# Reading a nanobody interface on a three-helix bundle

The target is a protein from the Terrabacteria group that contains a three-helix bundle dimerization domain, and the sequence used here may be just one domain of it. The site is a largely helical surface mixing hydrophobic and charged side chains, together with a connecting loop and the start of the chain.

Target sequence: MTAESTASNHVLMPSSDEIRRLEELPDRLAQRFPAISTWTITTIVHEVHHGFDGRPVREFVPLLVERVAARQLVSAVR

Starting nanobody (VHH): QWQLVESGGGLVQAGGSLRLSCTASGFTVSDEIMAWYRQTAGNEREWVAFISDEGTINYAKSVKGRFTISRDNAKNTVYLQMNSLKPEDTAVYYCATVELNEATLNSTLYWGQGTPVTVSS

Predicted structure:
Amino acid sequence: MTAESTASNHVLMPSSDEIRRLEELPDRLAQRFPAISTWTITTIVHEVHHGFDGRPVREFVPLLVERVAARQLVSAVR
Amino acid sequence: QWQLVESGGGLVQAGGSLRLSCTASGFTVSDEIMAWYRQTAGNEREWVAFISDEGTINYAKSVKGRFTISRDNAKNTVYLQMNSLKPEDTAVYYCATVELNEATLNSTLYWGQGTPVTVSS
């Protein structure tokens, strides 16, 4: 079994599925972090998502954004 | 190294059931996002289901209500229970995961070799 990098279409638009899944993410994170404002959560989600701009592996991007954003929010509460 | 081995595919009549297994080595399945994809000849791989490290589960619309993803952490294995199978479910099924470098956000996709499923009419 080998690791595989999928060459992405470099004209950069996330698919409509990727965008829709990301739009659901702030509300899901707000349930986990009720002490943090929705504005802060949304800002972190957008900042983390921009870090994946132009990267070729898109299938997991919404899940990777959720993972990274959640870890930042855990740090913010502590 | 990270490796994935799928098993459990075969030939089944429409309306039947199969359970696919994906055993991981080199990492712990509960620490990573684990997914199932499927592919028919001449087409791109199609996402089927995932289970996240936090236990979040989701399914492609075409399989929701019929397929169930789960994991057994003691066996380091992820399952896909496929019920009410249809001929259009015929494909090679692949287990997949992603290794993320959180400092750079570079990622590497890992695939198993696939397990073929044929659903006859």

Every structure and outcome below is a computed prediction, not a laboratory measurement. Each step compares a variant with the template, meaning the best design so far. Residues are numbered sequentially along each chain, not by an antibody scheme, and CDR1 to CDR3 are the nanobody's variable loops.

## Step 1: Glutamate 54 to proline, tyrosine 110 to valine

Were the binder to take on both substitutions, predicted binding would stay about the same. In CDR2, Glu54 forms a salt bridge with target Arg32 but sits near the like-charged Glu66, so proline may remove an attraction and a repulsion together. In CDR3, valine loses tyrosine's packing against target Met1 and Ala3. The pose shifts, and the template stays.

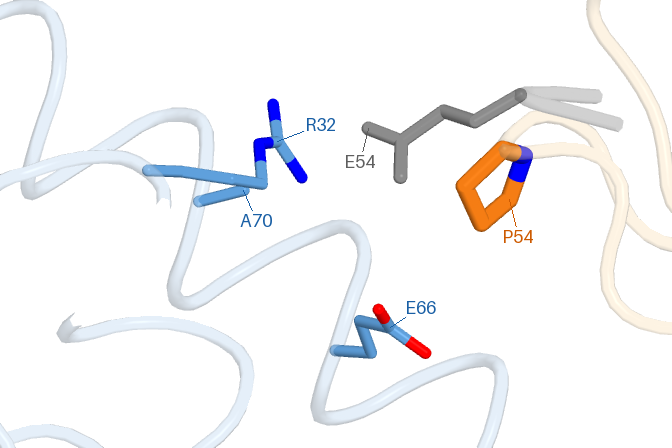
Glutamate 54 to proline, with the old side chain gray, the new one orange, and target Arg32, Glu66 and Ala70 blue. Here and below, any dashes link polar atoms that lie close in one sampled model; the discussion ignores those that don't recur across predictions.

## Step 2: Glutamate 32 to tyrosine, valine 98 to isoleucine

With this pair included, the binder is expected to track the template closely. CDR1 gives up a salt bridge to target Arg67. In CDR3, valine touches target Phe60 and Leu64, while isoleucine, in a shifted pose, reaches only Phe60. New contacts elsewhere may compensate. Neither substitution is kept.

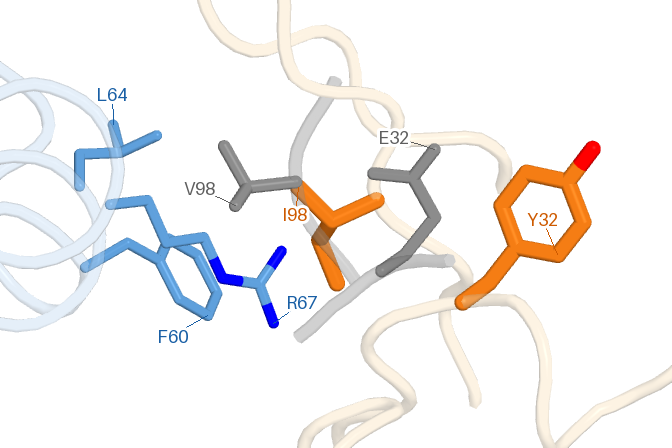
Valine 98 to isoleucine and glutamate 32 to tyrosine, with target Phe60, Leu64 and Arg67.

## Step 3: Leucine 105 to isoleucine

If this substitution goes ahead, the template is matched in predicted binding. Both isomers rest against target Gly51 and Phe52, and as the pose shifts, this CDR3 residue trades a backbone hydrogen bond to target Arg55 for packing against it. Either hydrophobic shape seems acceptable, and leucine stays.

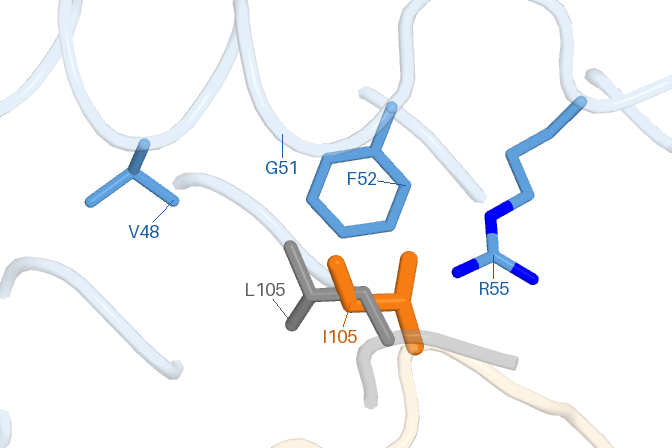
Leucine 105 to isoleucine, with target Val48, Gly51, Phe52 and Arg55.

## Step 4: Tyrosine 110 to phenylalanine

Were the binder to shed this hydroxyl group, the result would be little change in modelled binding. The pose moves and the ring leaves target Met1 and Ala3, while binder Phe50 and Ser52 pick up target Phe60 and Leu63, respectively. The template keeps tyrosine.

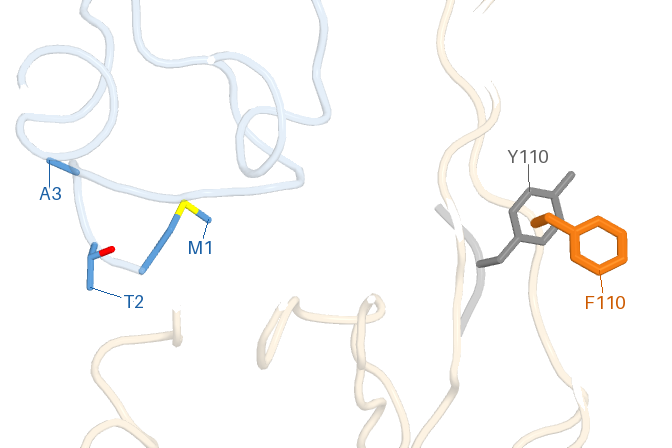
Tyrosine 110 to phenylalanine, beside target Met1, Thr2 and Ala3.

## Step 5: Asparagine 106 to aspartate, tyrosine 110 to leucine

With both in place, predicted binding stays level with the template. In CDR3, aspartate turns a hydrogen bond with target Arg55 into a salt bridge, while leucine finds no lasting contact in the shifted pose. A gain and a loss may cancel, or both may be small. Neither is carried forward.

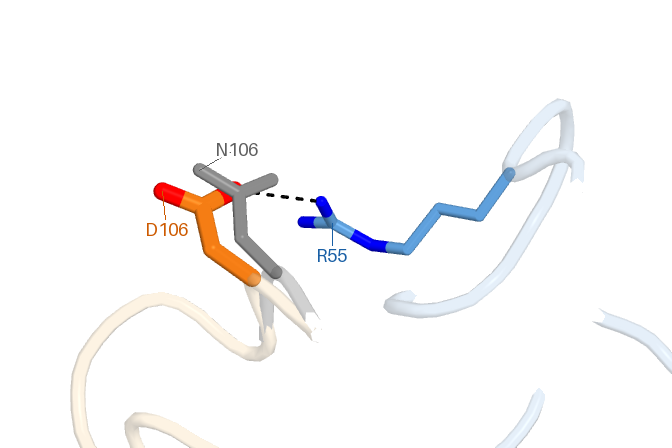
Asparagine 106 to aspartate, beside target Arg55.

## Step 6: Valine 98 to glutamate

If glutamate goes in, the template is predicted to be the better binder, and it stays. The variant cannot be placed confidently on the target. Valine lies against target Phe60 and Leu64, where a carboxylate would probably lose water without gaining a partner for its charge.

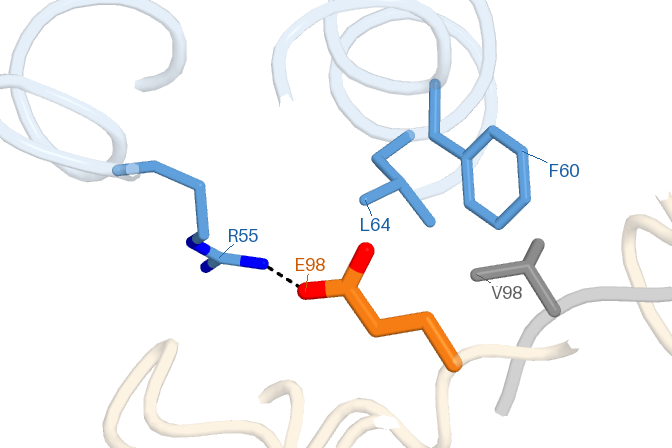
Valine 98 to glutamate, with target Arg55, Phe60 and Leu64.

## Step 7: Leucine 100 to methionine

Were the binder to take on methionine here, predicted binding would improve. In CDR3, leucine touches target Phe52 and Leu64, and methionine only Leu64, so local contacts do not explain the gain. The flexible side chain may let the interface resettle: binder Tyr37, Phe50 and Ser52 gain contacts with target Glu59, Phe60 and Leu63, although others are lost. This variant becomes the template.

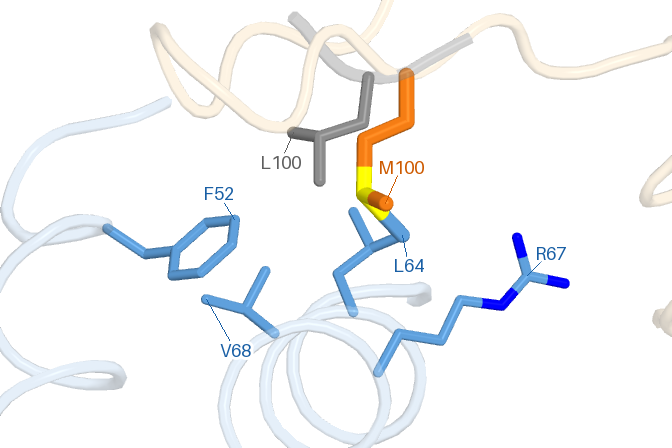
Leucine 100 to methionine, among target Phe52, Leu64, Arg67 and Val68.

## Step 8: Tyrosine 110 to lysine

As long as lysine is included, the binder is expected to underperform the template. Tyrosine rests on target Ala3, whereas the variant has no reliable pose. Valine, phenylalanine and leucine are tolerated here in earlier variants, so the added charge is a likelier problem than the missing ring. Tyrosine stays.

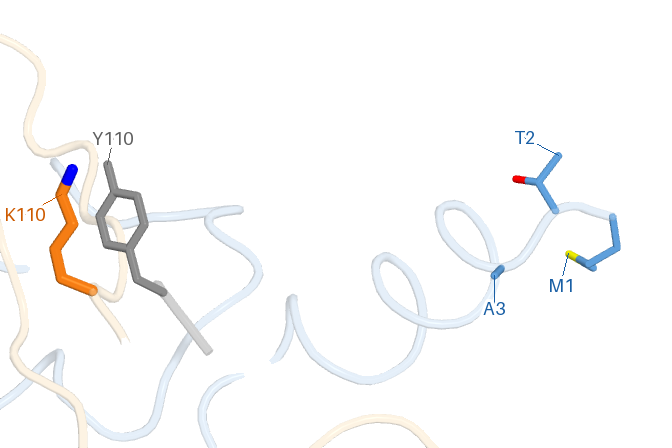
Tyrosine 110 to lysine, beside target Met1, Thr2 and Ala3.

## Step 9: Aspartate 53 to proline

If this substitution goes ahead, the template remains the stronger predicted binder. Asp53 in CDR2 forms a salt bridge with target Arg67. Proline removes that charge and may distort the loop, though the variant's pose is too uncertain to tell. It is set aside.

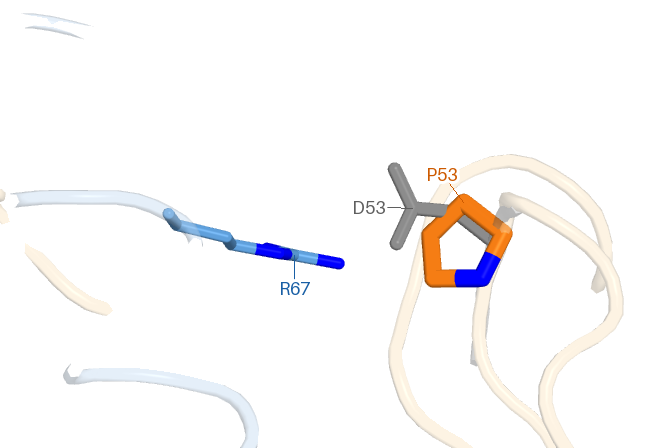
Aspartate 53 to proline near target Arg67, with the variant laid onto the template's pose.

## Step 10: Asparagine 106 to tyrosine

Were the binder to adopt tyrosine here, the result would be a loss of predicted binding. The ring leans on target Arg55 but does not replace asparagine's hydrogen bond, which suggests that this arginine prefers a compact polar partner. The template is unchanged.

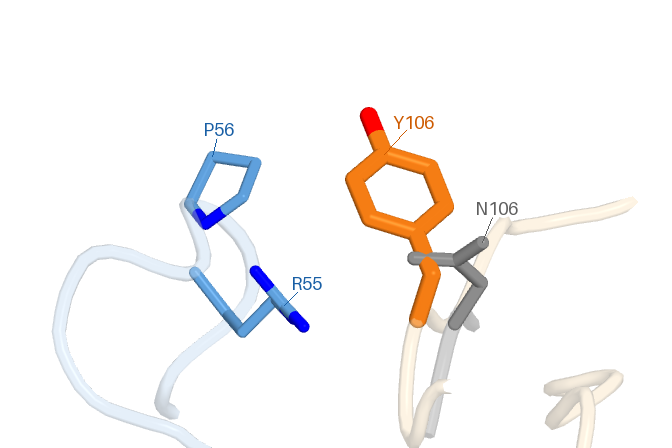
Asparagine 106 to tyrosine, with target Arg55 and Pro56.

## Step 11: Aspartate 53 to tyrosine, threonine 104 to glutamate

With these two included, modelled binding falls below the template's. Tyr53 exchanges the salt bridge with target Arg67 for a hydrogen bond and packing. Glu104 in CDR3 keeps threonine's backbone hydrogen bond to target Arg55, but the pose shifts and binder Asn106 loses its own bond to that arginine. Either substitution could be responsible, and both are dropped.

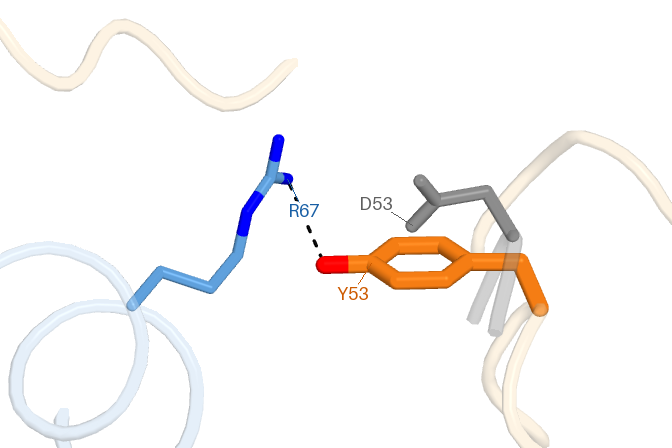
Aspartate 53 to tyrosine, beside target Arg67.

## Step 12: Asparagine 58 to arginine, valine 98 to leucine

If both go ahead, the template is outperformed in predicted binding. Valine now touches only target Phe60, and the longer leucine reaches Leu64 too. In CDR2, Arg58 still lies against target Arg21 but replaces a hydrogen bond with neighboring positive charges. Fuller hydrophobic packing is the easier explanation, although neither substitution is tested alone. Both enter the template.

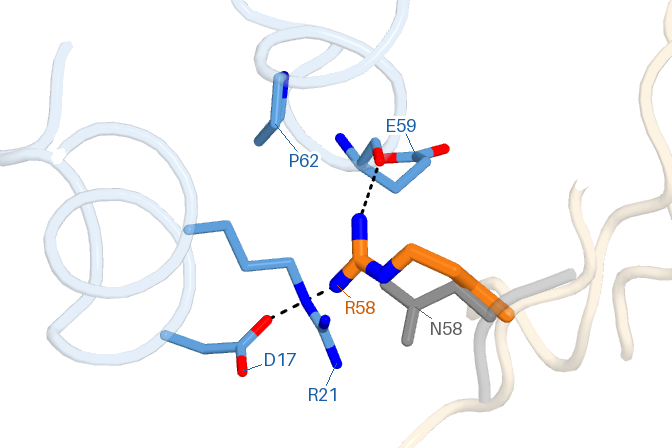
Asparagine 58 to arginine, with target Asp17, Arg21, Glu59 and Pro62.

## Step 13: Methionine 100 to phenylalanine, asparagine 106 to aspartate

Were the binder to take on this pair, predicted binding would improve greatly. In the current template, methionine touches target Phe52 and Leu64; the broad aromatic ring keeps both and adds Val68. Asp106 again converts a hydrogen bond with target Arg55 into a salt bridge. The even result of step 5 hints that the ring matters more, but the background differs, so credit stays with the pair. Both are carried forward.

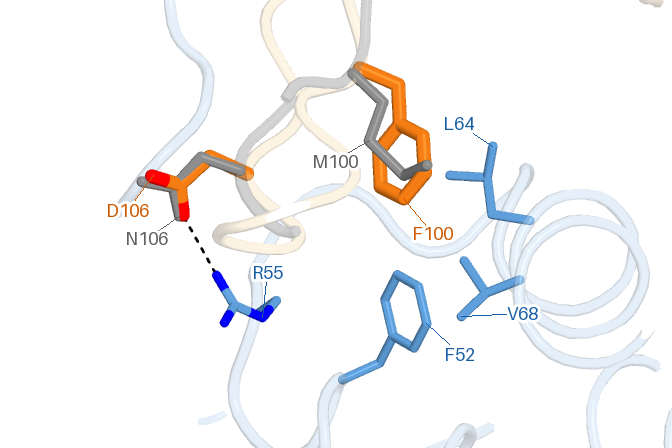
Methionine 100 to phenylalanine and asparagine 106 to aspartate, with target Phe52, Arg55, Leu64 and Val68.

## Step 14: Glutamate 54 to tryptophan, leucine 109 to lysine

As long as both are included, the binder is expected to fall far behind the template. Glu54 only grazes target Arg67, while tryptophan packs against it and Ala70. In CDR3, Lys109 trades leucine's contact with target Phe60 for a salt bridge to Glu59, and binder framework residues Tyr37 and Trp47 stop packing against that glutamate. Disturbing this central patch plausibly outweighs the new contacts, though tryptophan may share the blame. Neither is kept.

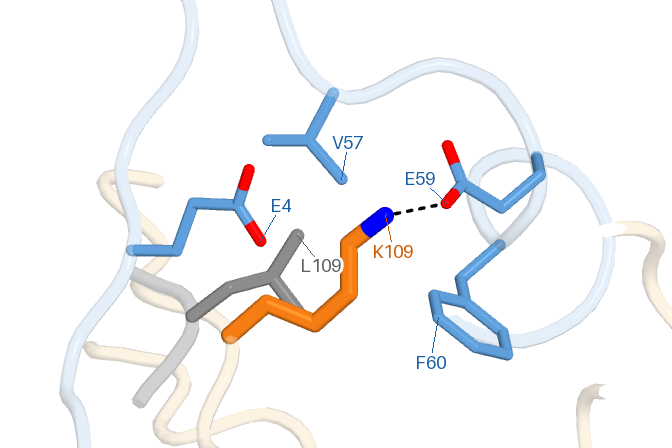
Leucine 109 to lysine, among target Glu4, Val57, Glu59 and Phe60.

## Step 15: Threonine 56 to isoleucine

If isoleucine goes in, computed binding roughly matches the template's. This CDR2 position moves from brushing target Leu63 to packing against it. Elsewhere, binder Leu109 gains target Val57 while Leu98 loses target Leu64, perhaps an even trade. Threonine stays.

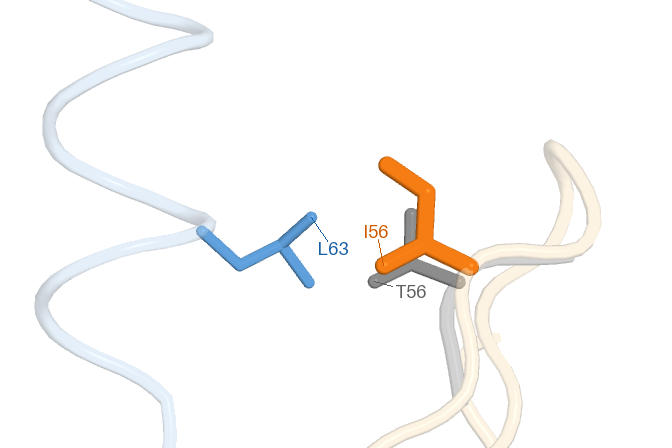
Threonine 56 to isoleucine, beside target Leu63.

## Step 16: Arginine 58 to asparagine, leucine 109 to phenylalanine

Were the binder to accept both, predicted binding would weaken. Asn58 regains its hydrogen bond with target Arg21, and Phe109 reaches target Thr6 and Val57 as well as Phe60. However, binder Ala35 and Leu98 lose their contacts with target Phe60 and Leu64, respectively. The larger ring may crowd the interface, or Arg58 may help in a way the contacts do not show. The template stands.

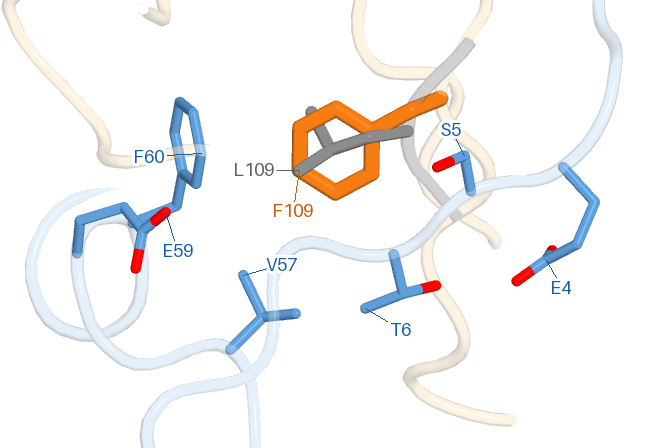
Leucine 109 to phenylalanine, with target residues including Thr6, Val57, Glu59 and Phe60.

## What this target wants

The best design comes from step 13 and is predicted to bind far better than the start, with a confidently modelled interface. It differs from the start by Arg58, Leu98, Phe100 and Asp106.

Final sequence: QWQLVESGGGLVQAGGSLRLSCTASGFTVSDEIMAWYRQTAGNEREWVAFISDEGTIRYAKSVKGRFTISRDNAKNTVYLQMNSLKPEDTAVYYCATLEFNEATLDSTLYWGQGTPVTVSS

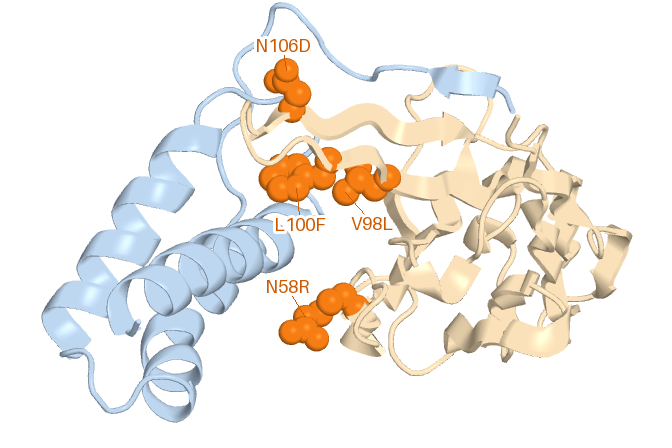
The final complex, with the target pale blue, the binder pale orange, and side chains that differ from the start as orange spheres.

The predictions favor hydrophobic cover for target Phe52, Phe60, Leu63, Leu64 and Val68. Binder Leu98, Phe100, Leu105 and Leu109 supply it from CDR3, supported by Ile33, Ala35 and Phe50. Around that patch, they favor acidic side chains facing arginines: binder Asp53, Glu102 and Asp106 pair with target Arg67, Arg71 and Arg55, respectively.

Binder positions 56, 105 and 110 tolerate the hydrophobic alternatives tried. The predictions disfavor glutamate at 98, lysine at 110, proline at 53 and tyrosine at 106. Paired substitutions also cast doubt on tyrosine at 53 and on lysine or phenylalanine at 109, suggesting that extra contacts are worth little if they unsettle the existing ones.